The chemical problem at this site was a mixed one. A greasy helix face on the target had basic residues at one end, a polar loop ran alongside it, and a short hydrophobic stretch near the chain's end lay within reach. A binder had to bury oily side chains against the helix and the tail while still answering the positive charge. The target was the chi subunit of DNA polymerase III from Gammaproteobacteria, part of the bacterial clamp-loader assembly, and the binder was a nanobody. All structures and outcomes here were computed, not measured, so every effect on binding is a prediction read from models.

Target sequence: MTRVDFYIHDSLSQLAQNILMCRITEKAWKKNHEVFIRCASEKSVKEMDDLLWGFSAESFVPHQCQGENHAAPVIIGDRLSEAIKSDLLVNLGEDVPTSVSKFQRVIEPTGYDEGSRESARARYKYYQDRGFPIFTHKITLS

Starting nanobody: QVQLQESGGGLVQAGGSLRLSCAASGSTSDFILMGWYRQAPGKQREFVAISANVRTDYAGSVKGRFTISRDNAKNTVYLQMNSLEPEDTAVYYCNVLSDLRLYWGQGTQVTVSA

Co-folded model of the target and the binder:
């Protein structure tokens, strides 16, 4: 049964949100999960690849871009295919992929601007309407 | 947990400069993102600058005038503010992302007189 985890913030920029996703990916990898990071476009794949290499001086997450031999525990791509065997999805796309239920866990950002927040609300409703267990994680301390 | 100590605010005339500092300490030392936000009277808190390892980013309104830097040995982030304008008047908050938690300082007042 696929678990959905939304990470809620109220003020992060796009870069800050993506860095948060890099940290979540690292923690999952260190717990022996295999991760697919799904981006909205090929351009976003390259940007996320560069970011994952450089987001932390103390961390080197082994990863590769989709379309190569998939030997790394973390794969970054813009489309889900049968070659992707990851157990955890980080969804940076605008929609929910139709094969989302093949993953054990899905990580969802809440968005950084009006458009991405609208998309995140639509994805939340998609999961809710289909009975996925949803957990929310507020990252800002009050 | 994490404690943030901001300093360097004050009153300055337009065209002047200030340097803000924010020291982070606590039970964790993995501060992968450190940044600055500001809140002017009657406005919502807005992004100013962030620093993560090899990446920095700035709000458009401050780019070229403000420079963020950090000293990882001291877990301290700095904001050098040059060519200050009255519109930069605000309470400036530092923040850090540590262990999937976003921590905020209490803020330091910056006032730019015409």
């Amino acid at each position: 049964m696929t678990r959905v985890d939304f990470y809620i913030h109220d003020s992060l920029s796009q870069l800050a949100q993506n860095i948060l996703m890099c940290r979540i990916t690292e923690k999952a990898w260190k717990k022996n999960h295999e991760v697919f990071i799904r981006c909205a476009s090929e351009k976003s794949v390259k940007e996320m690849d560069d970011l994952l290499w450089g987001f932390s001086a103390e961390s080197f997450v082994p990863h590769q871009c989709q379309g190569e031999n998939h030997a790394a525990p973390v794969i970054i791509g813009d489309r889900l295919s049968e070659a992707i065997k990851s157990d955890l999805l980080v969804n940076l796309g605008e929609d929910v992929p139709t094969s989302v239920s093949k993953f054990q866990r899905v990580i969802e950002p809440t968005g950084y601007d009006e458009g991405s927040r609208e998309s995140a609300r639509a994805r939340y409703k998609y999961y809710q309407d289909r009975g996925f267990p949803i957990f929310t994680h507020k990252i800002t301390l009050s | 947990q994490v404690q943030l100590q901001e300093s360097g605010g004050g009153l300055v005339q337009a065209g002047g400069s200030l340097r803000l500092s924010c020291a982070a300490s606590g039970s964790t030392s993995d501060f992968i993102l450190m940044g600055w936000y500001r809140q002017a009277p009657g406005k919502q808190r807005e992004f100013v600058a962030i620093s993560a390892n090899v990446r920095t980013d700035y709000a458009g309104s401050v780019k070229g005038r403000f420079t963020i830097s950090r000293d990882n040995a001291k877990n301290t982030v700095y904001l050098q503010m040059n060519s200050l304008e009255p519109e930069d008047t605000a309470v400036y908050y530092c923040n850090v992302l540590s262990d999937l938690r976003l921590y905020w300082g209490q803020g330091t007042q910056v006032t730019v007189s015409a």

Residues were numbered sequentially along each chain, not by an antibody scheme. In the starting model, the binder's I32 and L33 (CDR1) and I50 (CDR2) lay against the target's helix residues L15, A16 and I19, with I32 also reaching R23 and F55. D30 paired with the target's R23, though it sat near the like-charged E58. In CDR3, D99 formed a salt bridge with K27, L100 covered R23, I24 and K27, and L102 sat between L12 and I139. The starting sequence served as the first template.

## D57E, CDR2

The first mutation lengthened an acidic side chain by one carbon. In the template, the binder's D57 made only a marginal approach to the target's L15.

If the binder took on D57E, its engagement with the target would likely be preserved. E57 was modelled with a hydrogen bond to S13 and a fuller contact with L15, yet neither moved the prediction. Perhaps a polar contact of this kind added little beyond what water already offered. The template stayed as it was.

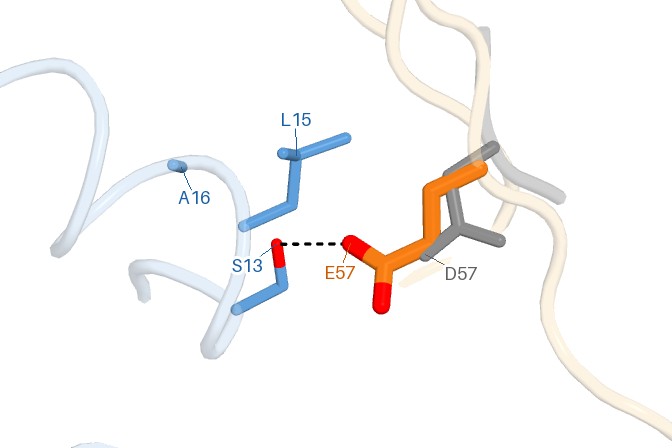
Close-up of D57E, with the old side chain in gray, the new one in orange and the target's S13, L15 and A16 in blue. The close-ups each come from a single predicted structure, whose polar contacts are dashed; only those that persist from model to model count as bonds in the text.

## L33A, CDR1

The binder's L33 rested against A16 and I19 on the target's helix. This mutation cut the side chain back to a single methyl group.

L33A, applied to this binder, was predicted to yield a looser binder of the target. The model placed no reliable contact for A33. The likely reason was lost hydrophobic burial, since alanine was too small to replace what leucine had covered. L33 was retained.

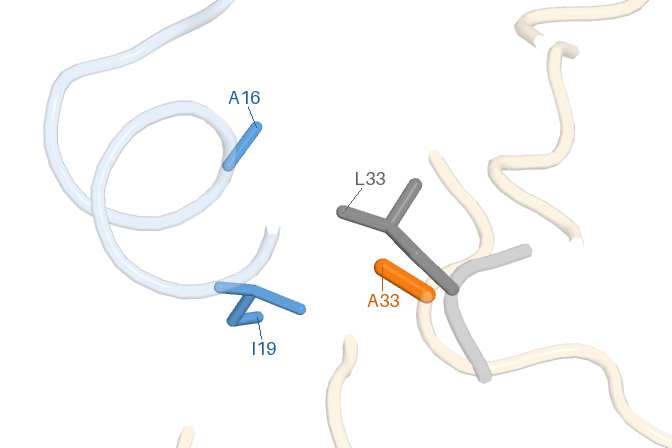
Close-up of L33A, with the target's A16 and I19 drawn.

## Y103F, CDR3

The binder's Y103 touched the target's L141 near the end of the chain. The mutation removed the hydroxyl and kept the aromatic ring.

The Y103F variant showed unchanged binding in the prediction. F103 still met L141, while I50, elsewhere in the binder, no longer touched L15. The ring probably supplied most of what this position gave, as the hydroxyl had no recorded partner on the target. Y103 stayed in the template.

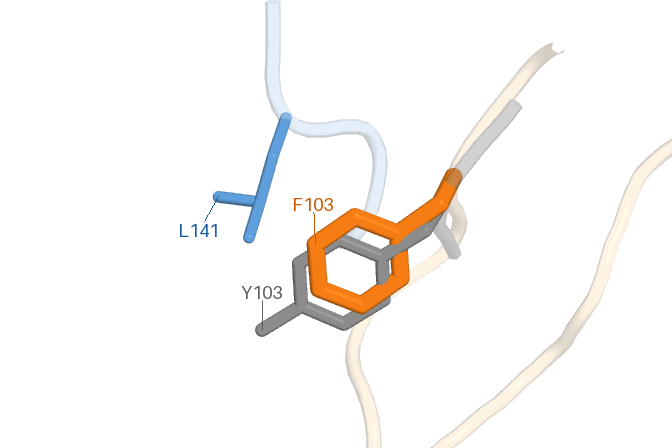
Close-up of Y103F, with the target's L141 drawn.

## N53F, CDR2

The binder's N53 made a hydrogen bond to the backbone of the target's G54 and touched S56 and A57. The mutation exchanged this small polar side chain for a large aromatic one.

The N53F variant's predicted affinity for the target was maintained. F53 lost the hydrogen bond to G54 but still lay against S56 and A57. Added hydrophobic surface may have offset the lost polar contact, leaving no net change. N53 was kept.

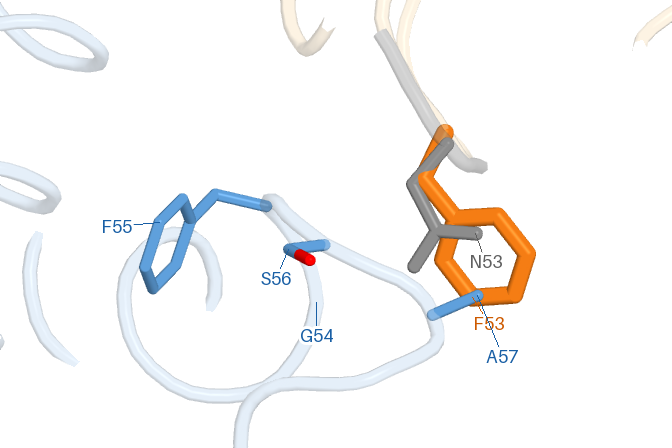
Close-up of N53F, with the target's G54, F55, S56 and A57 drawn.

## R101Y, CDR3

The binder's R101 touched the target's L141 through a long, charged side chain, with no acidic partner recorded. The mutation put a neutral aromatic residue in its place.

If the binder took on R101Y, its engagement with the target would likely be enhanced. Y101 contacted both I139 and L141, although I50 lost L15 and R55 lost L51. A plausible reason was that an uncharged ring suited these two oily residues better than a positive charge did. R101Y was carried forward, and the template now differed from the start at this one position.

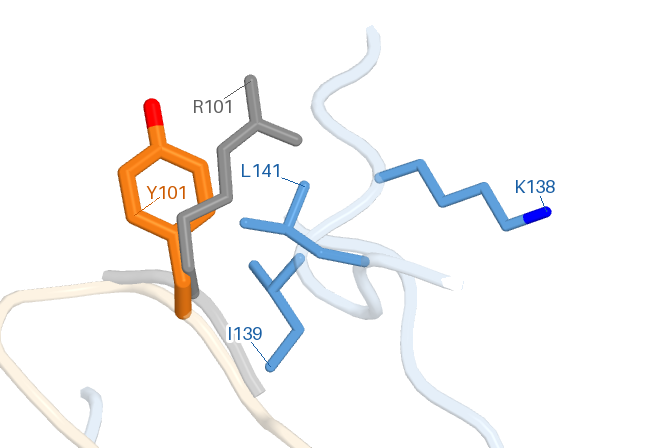
Close-up of R101Y, with the target's K138, I139 and L141 drawn.

## L102K, CDR3

The neighboring residue came next. The binder's L102 touched L12 and I139, and its backbone hydrogen-bonded with the backbones of I139 and L141. The mutation introduced a positive charge.

L102K, applied to the template, was predicted to yield a looser binder of the target. K102 formed a salt bridge with D10 and a hydrogen bond to S11, and it kept the backbone pairing and the contact with I139, but it gave up L12. Gains also appeared elsewhere: F47 reached L12, I50 reached L15 and W104 hydrogen-bonded to D10, while N53 lost A57. The longer contact list did not bring a better prediction. One likely reason was the cost of stripping water from a charge in a largely hydrophobic pocket. L102 remained.

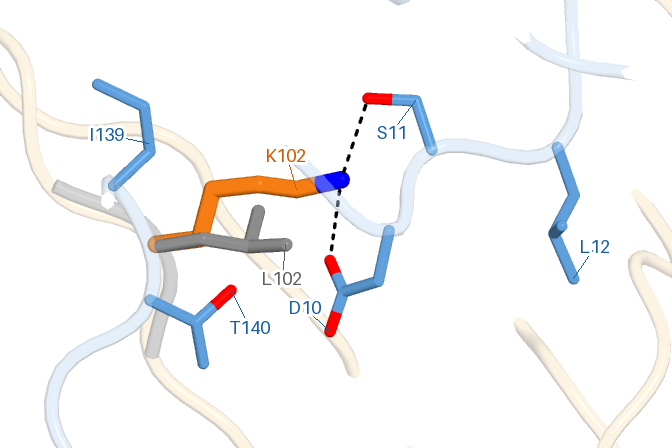
Close-up of L102K, with the target's D10, S11, L12, I139 and T140 drawn.

## L102F, CDR3

The same leucine, still touching L12 and I139, was replaced with a larger, aromatic and equally uncharged residue.

The L102F variant showed better binding in the prediction. F102 kept L12, I139 and the backbone pairing with I139 and L141, and it added A16 and L20 on the helix. W104 also gained a backbone pairing with L141. The larger hydrophobic side chain probably buried more of the helix face. L102F joined R101Y in the template.

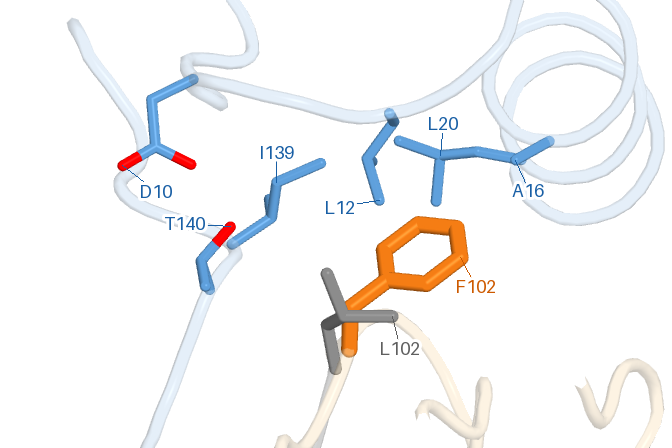
Close-up of L102F, with the target's D10, L12, A16, L20, I139 and T140 drawn.

## Y101K, CDR3

Position 101 was revisited in the new template, where Y101 touched I139 and L141. The mutation replaced the ring with a flexible, positively charged chain.

The Y101K variant's predicted affinity for the target decreased by a large margin. K101 held on to L141 but lost I139. A52 gained I19, and N53 lost S56. As with the original arginine, a positive charge seemed poorly matched to this hydrophobic patch. Y101 was kept.

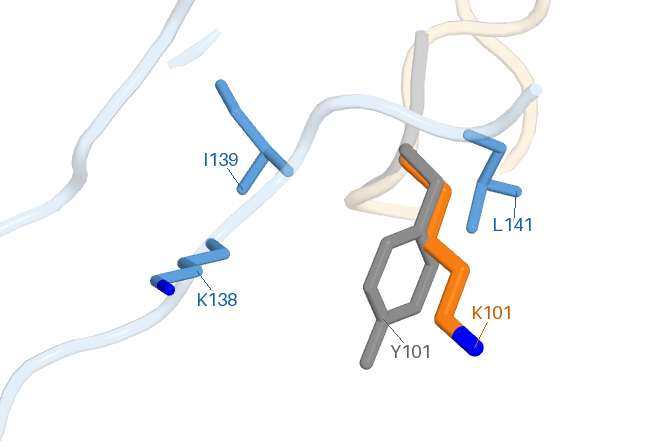
Close-up of Y101K, with the target's K138, I139 and L141 drawn.

## N53R, CDR2

In this template, the binder's N53 hydrogen-bonded to the backbone of G54 and touched G54, F55, S56 and A57. The mutation made the side chain longer and positively charged.

If the binder took on N53R, its engagement with the target would likely be impaired. R53 kept the hydrogen bond and most of the contacts, losing only F55. That small change hardly explained the drop by itself. The added charge, with no acidic partner recorded, may have carried a cost that the contacts did not show. N53 stayed.

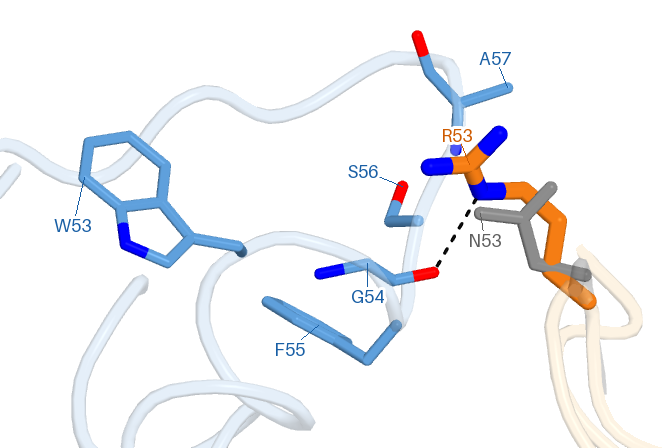
Close-up of N53R, with the target's W53, G54, F55, S56 and A57 drawn.

## Y101S, CDR3

Y101 again touched I139 and L141 before the change. Serine was neutral like tyrosine, but small and without a ring.

Y101S, applied to the template, was predicted to yield a looser binder of the target. S101 reached only L141, and the neighboring F102 lost A16. Serine probably offered too little hydrophobic surface to cover this part of the tail. Y101 was retained.

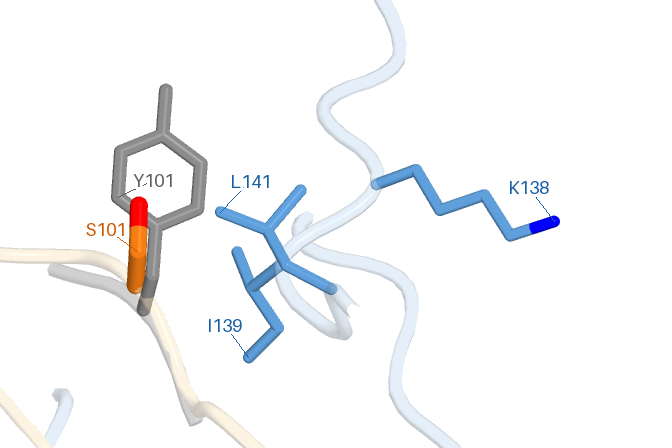
Close-up of Y101S, with the target's K138, I139 and L141 drawn.

## D99P, CDR3

The binder's D99 formed salt bridges with the target's R23 and K27, and its backbone made a hydrogen bond to R23. The mutation removed the acid and introduced a rigid proline.

The D99P variant showed far poorer binding in the prediction. P99 kept only a faint approach to R23. F102 gained H9 and A52 gained I19, but Y37 lost its hydrogen bond to the backbone of S13, and N53 lost S56 and A57. Loss of the negative charge facing two basic residues was the likely main cause, though proline's effect on the loop could not be separated from it. D99 stayed.

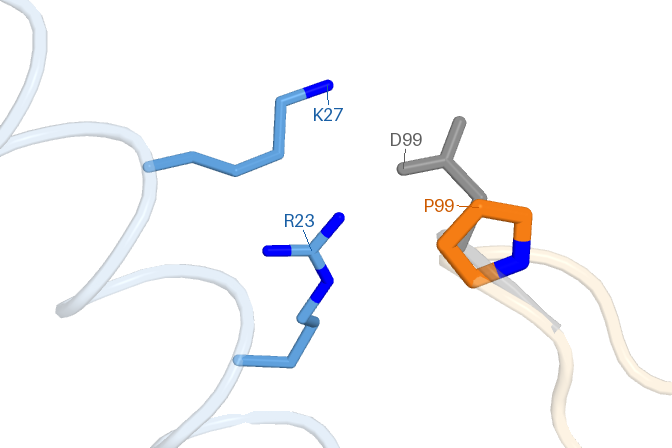
Close-up of D99P, with the target's R23 and K27 drawn.

## Y101L, CDR3

Here the aromatic Y101, in contact with I139 and L141, gave way to a hydrophobic residue with no ring and no hydroxyl.

The Y101L variant's predicted affinity for the target was maintained. L101 touched the same two residues, and L100 gained L20. Hydrophobic bulk therefore seemed to matter more here than aromaticity. With no predicted gain, Y101 remained in the template.

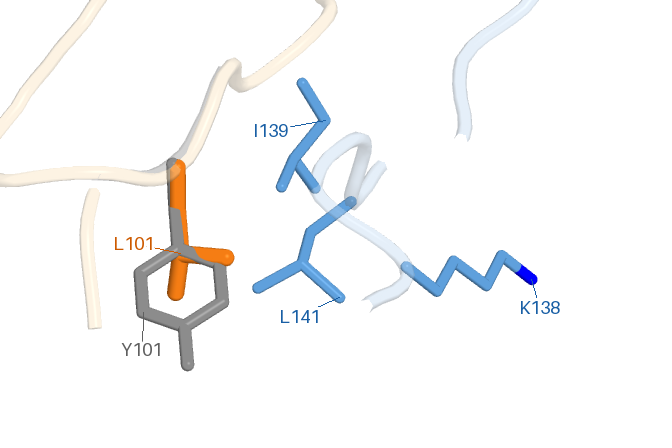
Close-up of Y101L, with the target's K138, I139 and L141 drawn.

## I32L, CDR1

In the current template, the binder's I32 touched R23 and F55. The mutation kept the size and hydrophobic character of the side chain and changed only its branching.

If the binder took on I32L, its engagement with the target would likely be enhanced. L32 held R23 and F55 and added I19 and S56. Elsewhere, F47 gained L12, L97 gained I19 and F102 gained H9, while Y37 lost its hydrogen bond to the backbone of S13 and N53 lost S56 and A57. The different shape probably let leucine cover more of the target, although the shifts elsewhere may have contributed. I32L was carried forward with R101Y and L102F.

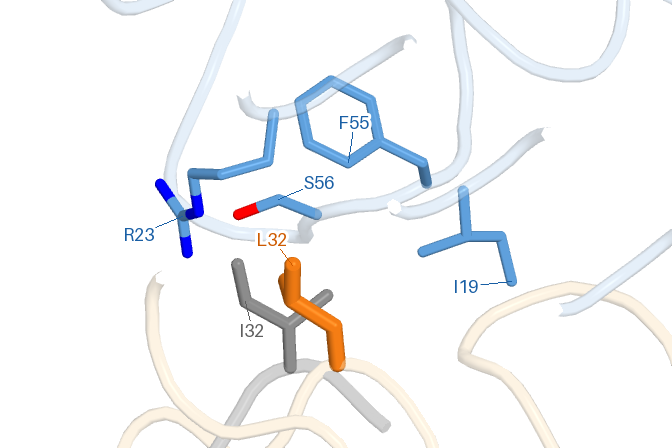
Close-up of I32L, with the target's I19, R23, F55 and S56 drawn.

## Y101D, CDR3

Y101 still bridged I139 and L141 in the updated template. The mutation placed a short, negatively charged side chain there.

Y101D, applied to the template, was predicted to yield a much looser binder of the target. D101 kept L141 and lost I139. Y37 gained contact with S11 and a hydrogen bond to its backbone, and D57 gained L15, but V54 lost G54, L97 lost I19 and F102 lost A16. A charge of either sign appeared unsuited to this oily tail. Y101 was kept.

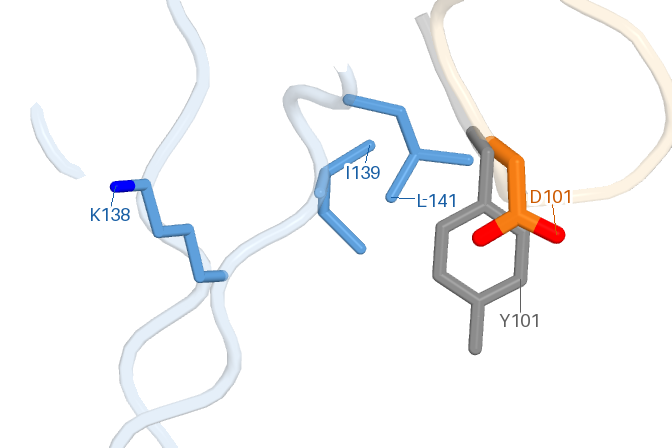
Close-up of Y101D, with the target's K138, I139 and L141 drawn.

## F102V, CDR3

The binder's F102 now touched H9, S11, A16 and I139, with its backbone paired to I139 and L141. Valine kept the hydrophobic character but was much smaller.

The F102V variant showed poorer binding in the prediction. V102 touched only L12 and I139, though the backbone pairing survived. Y37 and V54 picked up contacts, while F47 lost L12 and W104 lost D10. The smaller side chain probably left part of the helix face uncovered. F102 stayed.

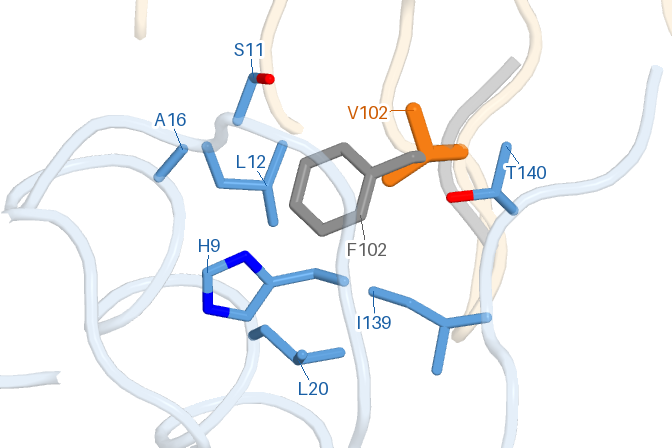
Close-up of F102V, with the target's H9, S11, L12, A16, L20, I139 and T140 drawn.

## F102Y, CDR3

The last change at this position kept the ring of F102, which touched H9, S11, A16 and I139, and added a hydroxyl.

The F102Y variant's predicted affinity for the target decreased. Y102 kept H9, S11, I139 and the backbone pairing, and its side chain hydrogen-bonded to the backbone of A16. W104, however, lost both its hydrogen bond to D10 and its contact there. Placing a polar group in a mostly hydrophobic setting may have cost more than the new bond returned. F102 was retained.

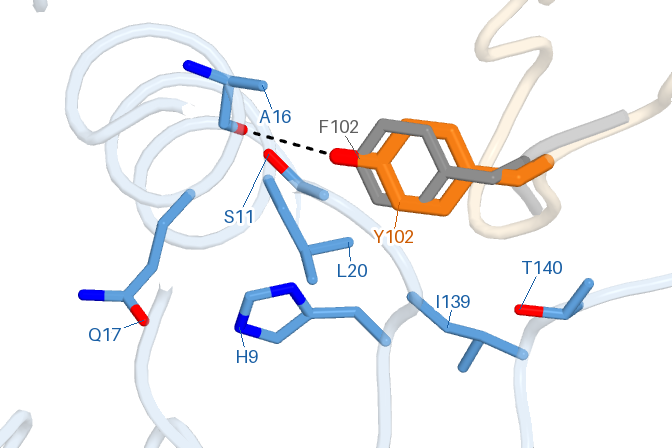
Close-up of F102Y, with the target's H9, S11, A16, Q17, L20, I139 and T140 drawn.

## The final design

The best design carried I32L, R101Y and L102F. Its predicted binding was far better than that of the starting nanobody, and its modelled interface was moderately confident.

Final nanobody: QVQLQESGGGLVQAGGSLRLSCAASGSTSDFLLMGWYRQAPGKQREFVAISANVRTDYAGSVKGRFTISRDNAKNTVYLQMNSLEPEDTAVYYCNVLSDLYFYWGQGTQVTVSA

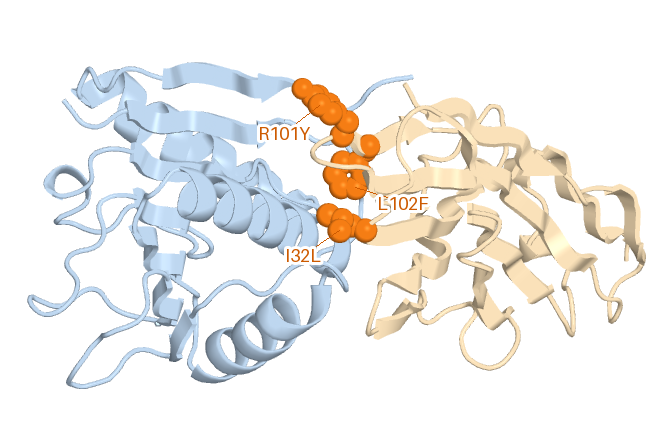
The whole final complex, with the target in pale blue, the binder in pale orange and the side chains that differ from the start as orange spheres.

## What this target wants from a binder

The predictions favored a hydrophobic core with one well-placed acid at its edge. At position 102, facing the helix and I139, they favored phenylalanine. Leucine and valine were smaller and did less well, lysine brought a charge, and tyrosine added a hydroxyl that did not pay for itself. At 101, against I139 and L141, they favored a sizable uncharged side chain: tyrosine and leucine ranked alike, serine was too small, and arginine, lysine and aspartate all did worse.

In CDR1, the predictions favored leucine at both 32 and 33, where it covered I19 and its neighbors. Alanine at 33 gave up too much surface. At 99 they favored aspartate, facing the basic R23 and K27, although proline was the only alternative tried, so charge and loop shape remained entangled.

Other positions were more forgiving. At 53, asparagine and phenylalanine ranked alike in the starting template, while arginine did worse in a later one. Glutamate for aspartate at 57 and phenylalanine for tyrosine at 103 changed little. The main things to avoid were charges against the hydrophobic tail, small side chains where the helix needs covering, and the assumption that a new hydrogen bond or salt bridge must improve binding.